The target is a DUF3168 domain-containing protein from Neomegalonema, and the sequence used here may be just one domain of it. The site combines a helical surface bearing aromatic, small and charged side chains with neighbouring loops, one rich in glycine and another with a hydrophobic stretch.

Target sequence: MTAALSWPLHRAIFARLSSFPALTSALGGPGRIFDAPPHADRPGAPRPPYLVMGDETTEVWDAQGHSGALHRLSFEIWSRGRGFSEAKSILSALCDALDDPPLILARGRLIHLRFESSETQREEQGETRRIRAVFSARVEDDES

The binder is a 70-residue minibinder that begins as: MPSRRGRREEALAAQLREPLEGLQESYRRSGEDDARENAIDILRELARLYPDQPAFVADVRRAIEALRAE

Backbone model:
Amino acid sequence: MTAALSWPLHRAIFARLSSFPALTSALGGPGRIFDAPPHADRPGAPRPPYLVMGDETTEVWDAQGHSGALHRLSFEIWSRGRGFSEAKSILSALCDALDDPPLILARGRLIHLRFESSETQREEQGETRRIRAVFSARVEDDES
Amino acid sequence: MPSRRGRREEALAAQLREPLEGLQESYRRSGEDDARENAIDILRELARLYPDQPAFVADVRRAIEALRAE
């Protein structure tokens, strides 16, 4: 089941990020992690900084005797602080949150979770900083 | 009788207990109506992560009710 672990992986990551004190502190408090961009046209829409769980791609990764997949997961860090110091400190905390201890999935097993790349951009005519970070997760299904 | 998957889900949902408490405290510190409505929306999204965990869903509903009473 190549894509069957996408939801278990997503839920485990969200729980880890929401409960990692260094990350929630870097974001300025709880409730700043979203799995869809906040609605900008809504009164009370959250202001940066915040973290959005972004796009995912999934590829089959079968090894001899193992059914698995490779997931590429993007995260977007949004910041309105001067310069990139706020956004980069959030990136550091995101990396720490996903590094240790290894995630436990409700279904399946996480083999690897690695930082792959990041890219910084200025948005809204320089008022907003955005960092897109990509991680790769190799998973194996353990359903019997 | 909880399965292995059910027990793992329970443990994952339990990690969110402290974040739920922190969200309520953050709103109380702010006191703004917009912050309260945003916190309620976040709590509703959290309930969708583990809908089959009744203790977690009850905790989220209780947090929403507490925010609305203020």

All structures here come from a computer model, and the effect of each sequence change is inferred from that model, not measured.

At the outset, the binder's first helix runs past the target's Ala12, Ala15, Ser19 and Ala106, with its early arginines near the target's acidic tail. Its second helix meets the target's Trp7, Arg11, Phe14 and Gly31. Each candidate carries one swap and is compared with the working design, the best sequence up to that point.

The first candidate, I42T, brings a large increase in predicted affinity. In the binder's second helix, Ile42 rested against the target's Gly31 and Phe34, whereas the smaller, more polar threonine only grazes Ser18 and Gly31. The binder shifts, and its Gln15 gains packing and a backbone hydrogen bond with the target's Ile104, while its Arg5 and Arg8 leave Ala106. The benefit probably comes from this reseating, since threonine itself touches so little. This becomes the working design.

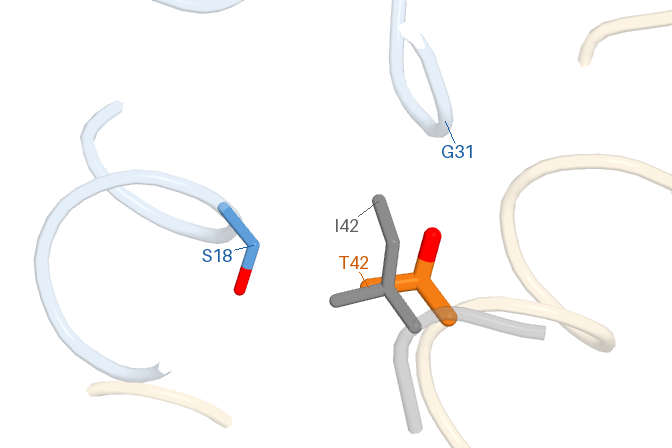
I42T near the target's Ser18 and Gly31, with the old binder laid onto the new pose, the old side chain gray, the new one orange and target residues blue. Throughout, dashed lines are the polar contacts of just the one model drawn; a bond that most other predictions lack is treated as absent in the text.

With G22R, predicted affinity is essentially unchanged. Gly22, in the first helix, lay at the fringe of the target's Ser19 and Pro21, and arginine reaches out to lie against both. Nearby, however, the binder's Glu25, Ser26 and Arg29 lose contacts with the target, so gains and losses may cancel. Glycine stays.

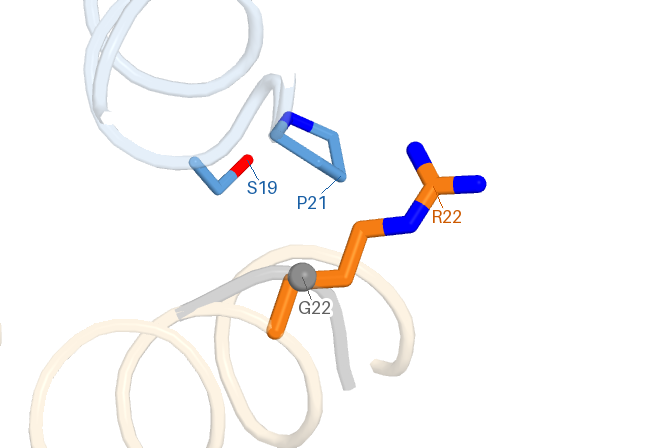
G22R beside the target's Ser19 and Pro21.

A11V makes the modelled interaction much weaker. Ala11 of the first helix only brushed the target's Ile104. Valine presses against it, and the binder's Arg8 loses its salt bridge to Glu143. More hydrophobic contact might look helpful, but valine branches right next to the backbone, which suits helices poorly and may crowd this spot. The contacts alone do not explain so large a drop.

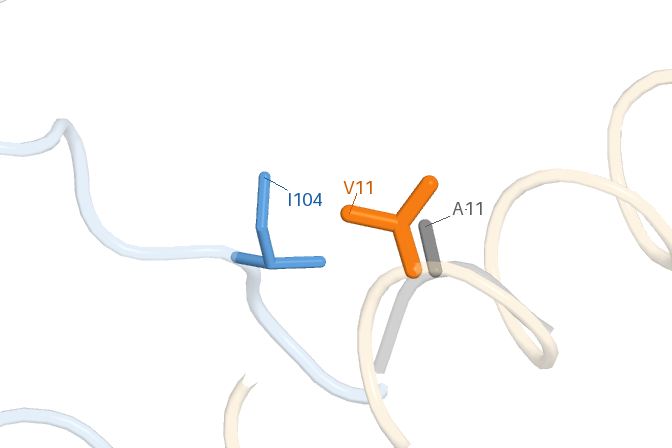
A11V next to the target's Ile104.

The candidate E18V leaves the modelled interaction about where it was. Glu18, also in the first helix, had only a marginal contact with the target's Arg16, and valine finds no consistent partner. In this design the position seems to contribute little, and the swap is not kept.

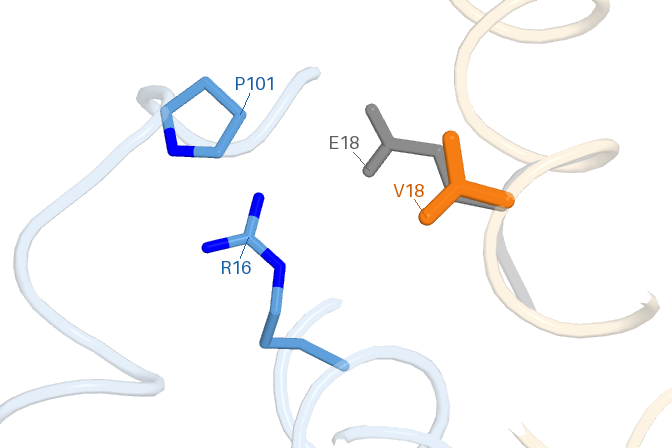
E18V with the target's Arg16 and Pro101.

Predicted affinity decreases with G22K. Like arginine before it, lysine lies against the target's Ser19 and Pro21, which glycine scarcely reached, and the binder's Glu25 and Arg29 again lose their contacts. This time its Arg5 also loses a salt bridge to Glu143. Why lysine fares worse than arginine is unclear, but neither long, positive side chain improves on glycine.

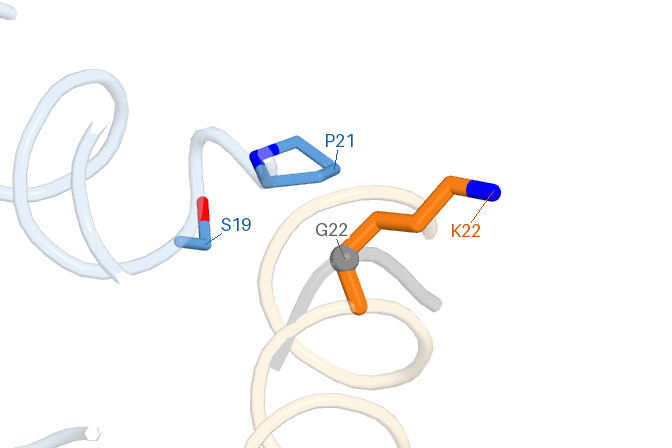
G22K beside the target's Ser19 and Pro21.

S30Y weakens the modelled interaction. From the loop between the binder's first two helices, Ser30 made a hydrogen bond to the backbone of the target's Gly28. Tyrosine gives that up to lie across Gly28 and Gly29, and the binder's Ser26 loses its bond to Thr24. Glycine-rich loops leave their backbone accessible, so a short polar side chain plausibly fits better here than a large ring.

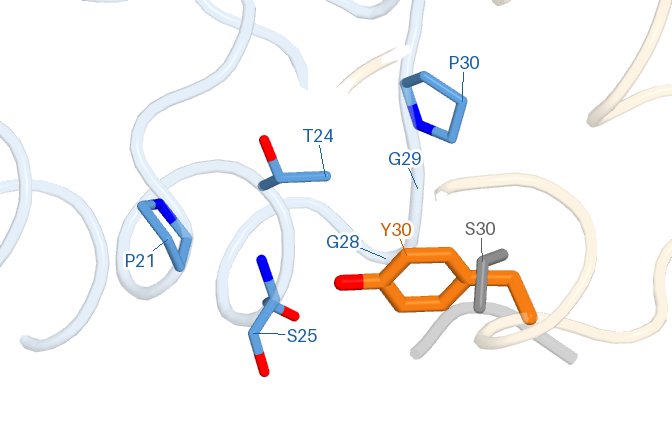
S30Y among the target's Thr24, Gly28, Gly29 and Pro30.

For L12T, predicted affinity falls steeply. Leu12 in the first helix nestled against the target's Ile104 and Ala106, but with threonine the model cannot place the binder reliably, so there are no new contacts to interpret. Threonine is shorter, more polar and less at home in a helix, and probably cannot cover this hydrophobic stretch as leucine does.

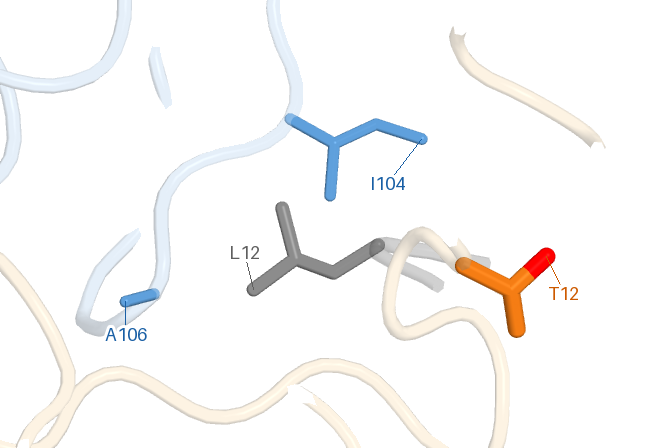
L12T near the target's Ile104 and Ala106, with the variant laid onto the earlier design's pose.

The modelled interaction also gets far weaker with L46K. Leu46, in the second helix, sat on the target's Phe14 and Ala15, and the lysine variant has no dependable binding position. A likely reason is that a charged group pays heavily for leaving water, and these nonpolar side chains offer nothing in return.

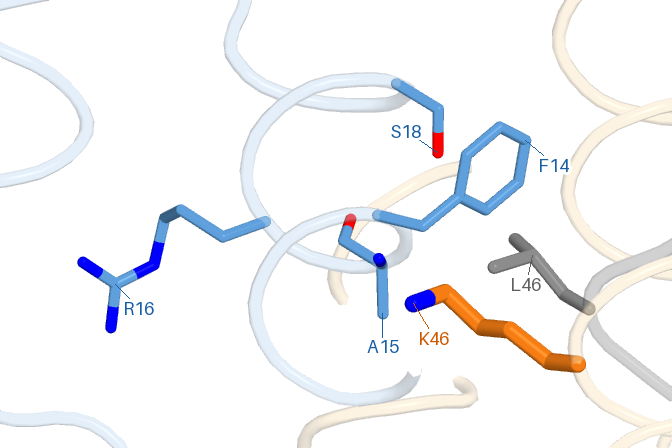
L46K near the target's Phe14 and Ala15, with the variant laid onto the earlier design's pose.

R8E makes no appreciable difference to predicted affinity. Arg8, early in the first helix, formed salt bridges with the target's Asp142 and Glu143, and glutamate instead puts a negative charge close to Asp142. That even a charge reversal is tolerated suggests these pairings matter little, perhaps because they sit on the target's tail, where water can screen them. Arginine remains.

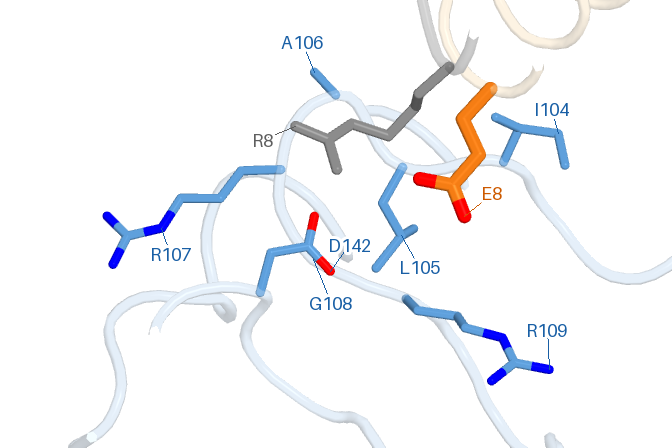
R8E with the target's Asp142 and its loop from Ile104 to Arg109.

After E32D, predicted affinity holds steady. Glu32, in the binder's connecting loop, only skimmed the target's Gly28 and Arg32. Aspartate keeps the charge on a shorter arm and makes no lasting contact. There was apparently little to lose, and the working design is unchanged.

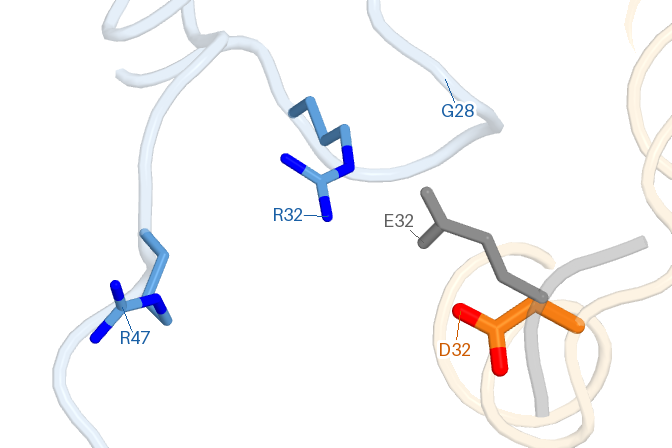
E32D near the target's Gly28, Arg32 and Arg47.

S26F lowers predicted affinity. Ser26, late in the first helix, both touched and hydrogen-bonded to the target's Thr24. Phenylalanine cannot make that bond and spreads over Thr24, Gly29 and Pro30. Elsewhere, the binder's Arg5 and Arg8 part from Glu143, and its Glu25 from Pro21. The ring may be too bulky for the two proteins to sit comfortably together.

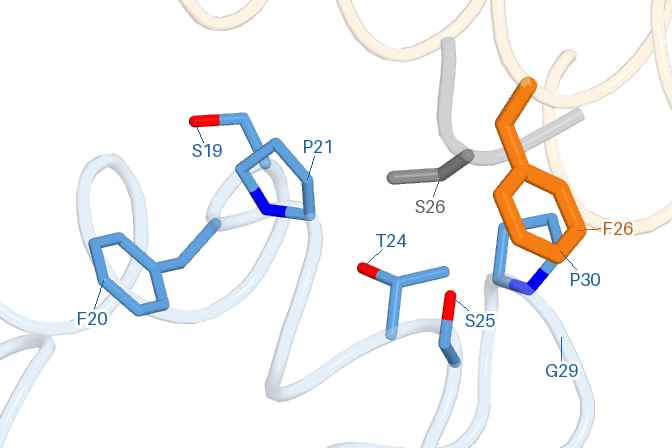
S26F among the target's Pro21, Thr24, Gly29 and Pro30.

L49R produces a much weaker modelled interaction. At the end of the second helix, Leu49 fitted against the target's Trp7, Arg11 and Phe14, and its backbone hydrogen-bonded to Arg11. Arginine keeps no stable contact with the target. It probably suffers both from losing leucine's fit against the aromatic rings and from bringing a positive charge toward Arg11.

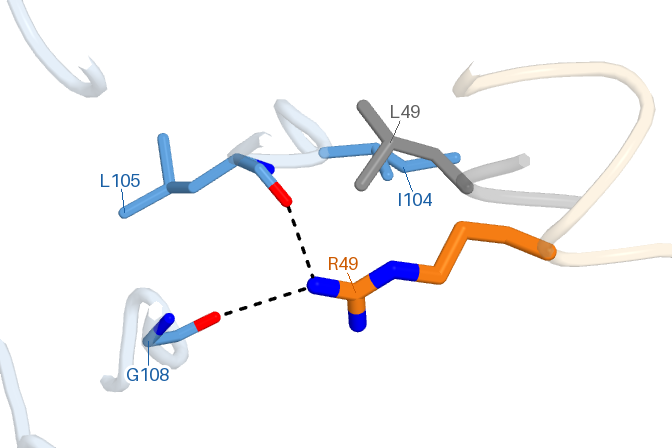
L49R with the target's Ile104, Leu105 and Gly108, the old binder laid onto the new pose.

With S26A, predicted affinity increases. Alanine gives up serine's hydrogen bond to the target's Thr24 but still touches that residue and adds contact with Pro30. The binder's Glu18 gains a salt bridge to Arg16, and its Thr42 settles against Phe14. The same bond and the same Glu143 and Pro21 contacts disappear as with phenylalanine, so size is the likelier explanation for their opposite outcomes. Alanine, which also favours helices, joins Thr42 in the working design.

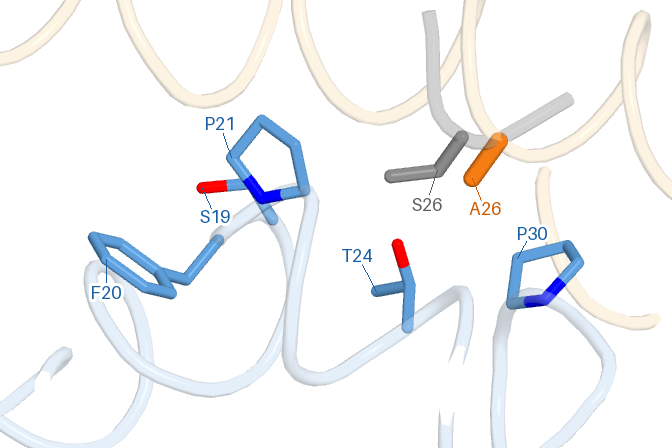
S26A among the target's Pro21, Thr24 and Pro30.

A11K has no real effect on the modelled interaction. Ala11 now rests against the target's Ile104, and lysine does likewise, while the binder's Arg5 regains its salt bridge to Glu143. Although valine was tried in an earlier working design, the contrast suggests that branching matters more than length here, since a flexible lysine can turn its charge toward water. Alanine is retained.

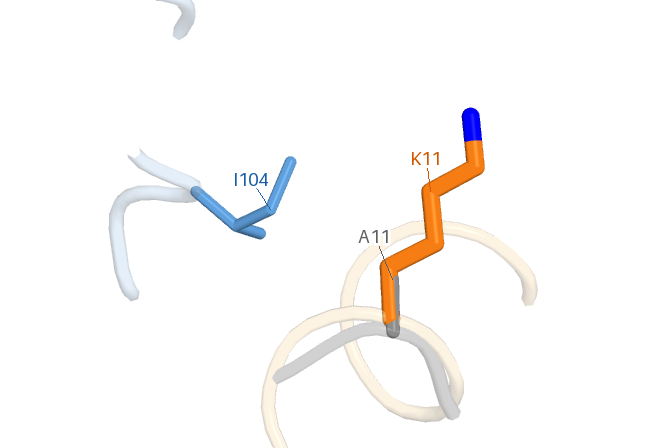
A11K next to the target's Ile104.

Predicted affinity drops sharply with Q15L. Gln15, in the first helix, both lay against the target's Ile104 and hydrogen-bonded to its backbone. Leucine keeps the packing but cannot form the bond. The binder's Ala11 also loses Ile104 and its Glu18 loses Arg16, and new polar contacts from its Arg8 and Asp52 do not compensate. The glutamine amide appears to hold this helix in register with the target's loop.

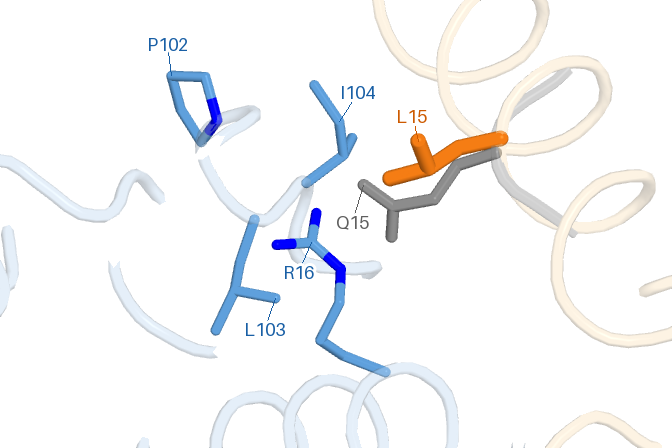
Q15L with the target's Arg16, Pro102, Leu103 and Ile104.

E32K leaves predicted affinity roughly level. In this working design, the binder's Glu32 has a salt bridge to the target's Arg32. Lysine trades it for a hydrogen bond to the backbone of Gly28, and the binder's Asp52 pairs with Arg11. This loop position seems to accept either charge, and glutamate stays.

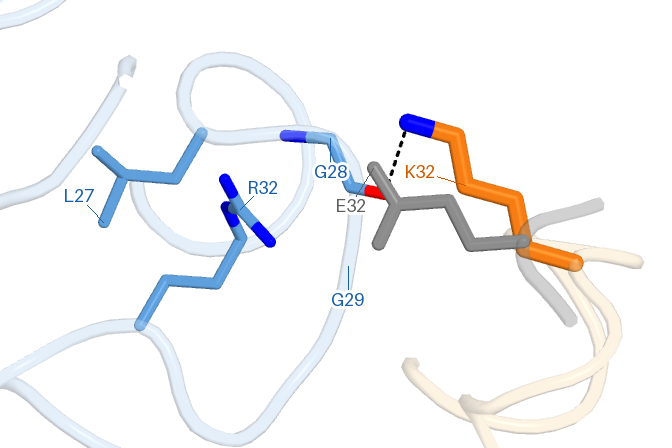
E32K near the target's Leu27, Gly28, Gly29 and Arg32.

L46R greatly weakens the modelled interaction. Where Leu46 covered the target's Phe14 and Ala15, arginine touches Phe14 and hydrogen-bonds to the backbone of Ile33, with the binder docked in a different way. Together with the lysine result, this suggests that the original arrangement has no place for a long, positive side chain here.

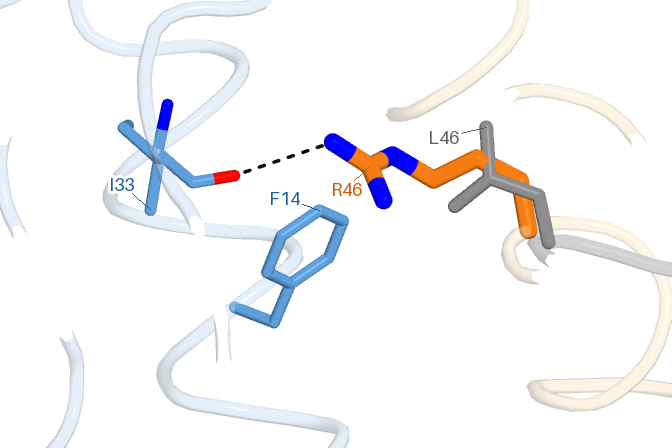
L46R with the target's Phe14 and Ile33, the old binder laid onto the new pose.

Y50F causes a large decrease in predicted affinity. Just beyond the second helix, Tyr50 leaned on the target's Arg11 and hydrogen-bonded to the backbone of Ala12. Phenylalanine, lacking only the hydroxyl, keeps the Arg11 contact but loses the bond. The binder shifts, its Ala11 and Gln15 come away from Ile104, and its Arg4 picks up Asp142. The hydroxyl therefore seems to help position the whole binder.

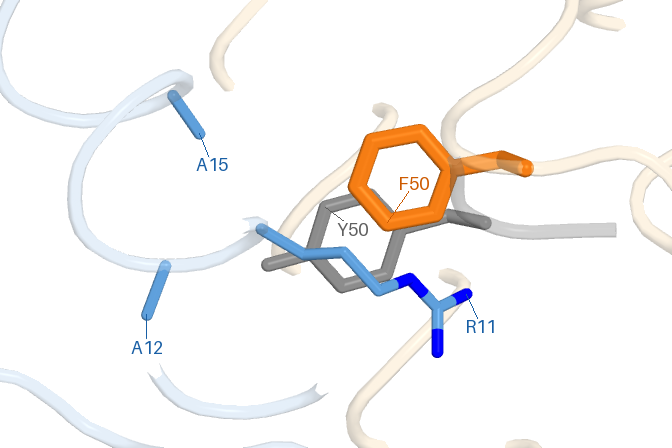
Y50F with the target's Arg11, Ala12 and Ala15.

The modelled interaction gets weaker with A39E. Ala39, in the second helix, sat against the target's Pro30. Glutamate still touches the proline, but the binder's Ala35 loses it, its Thr42 leaves Phe14 and its Glu18 leaves Arg16, though the first helix gains some packing. A larger, charged side chain probably disturbs the close approach that alanine allows.

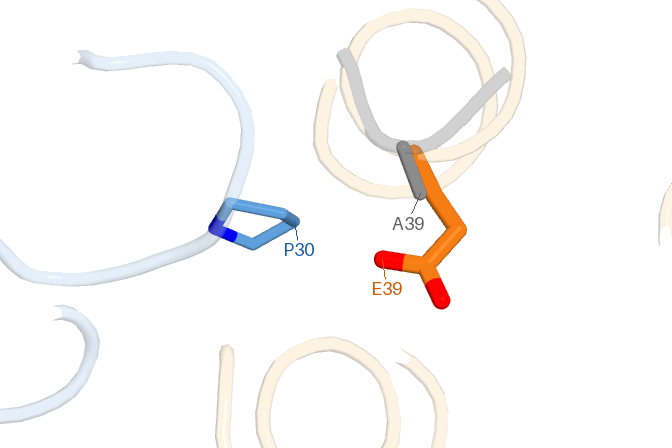
A39E beside the target's Pro30.

The best design overall carries I42T and S26A. Its predicted affinity is far higher than that of the starting design, and its interface is modelled with confidence.

Final sequence: MPSRRGRREEALAAQLREPLEGLQEAYRRSGEDDARENAIDTLRELARLYPDQPAFVADVRRAIEALRAE

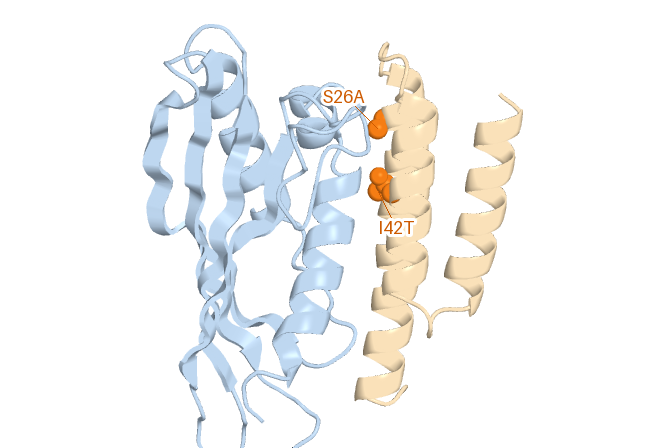
The whole final complex, with the target pale blue, the binder pale orange and the side chains that differ from the start shown as orange spheres.

For this target, the predictions favour a binder that covers two hydrophobic patches with leucines. The binder's Leu46 and Leu49 lie on the helical surface formed by the target's Trp7, Arg11, Phe14 and Ala15, while its Leu12 meets the loop around Ile104 and Ala106. Positive charges at positions 46 and 49, or threonine at 12, are predicted to be very costly. Beside these patches, the binder's Gln15 and Tyr50 hydrogen-bond to the target's backbone at Ile104 and Ala12, and nonpolar substitutes of similar size fare much worse.

Around the target's Thr24 and its loop from Gly28 to Gly31, the predictions favour small side chains on the binder: alanine at 26 and 39, serine at 30, and threonine over isoleucine at 42. They argue against aromatic rings at 26 and 30, glutamate at 39 and, elsewhere on the binder, valine at 11 and lysine at 22. Binder positions 8, 18 and 32 tolerate the changes of charge tried, so predicted affinity appears to rest more on close fit and well-placed hydrogen bonds than on salt bridges at the rim.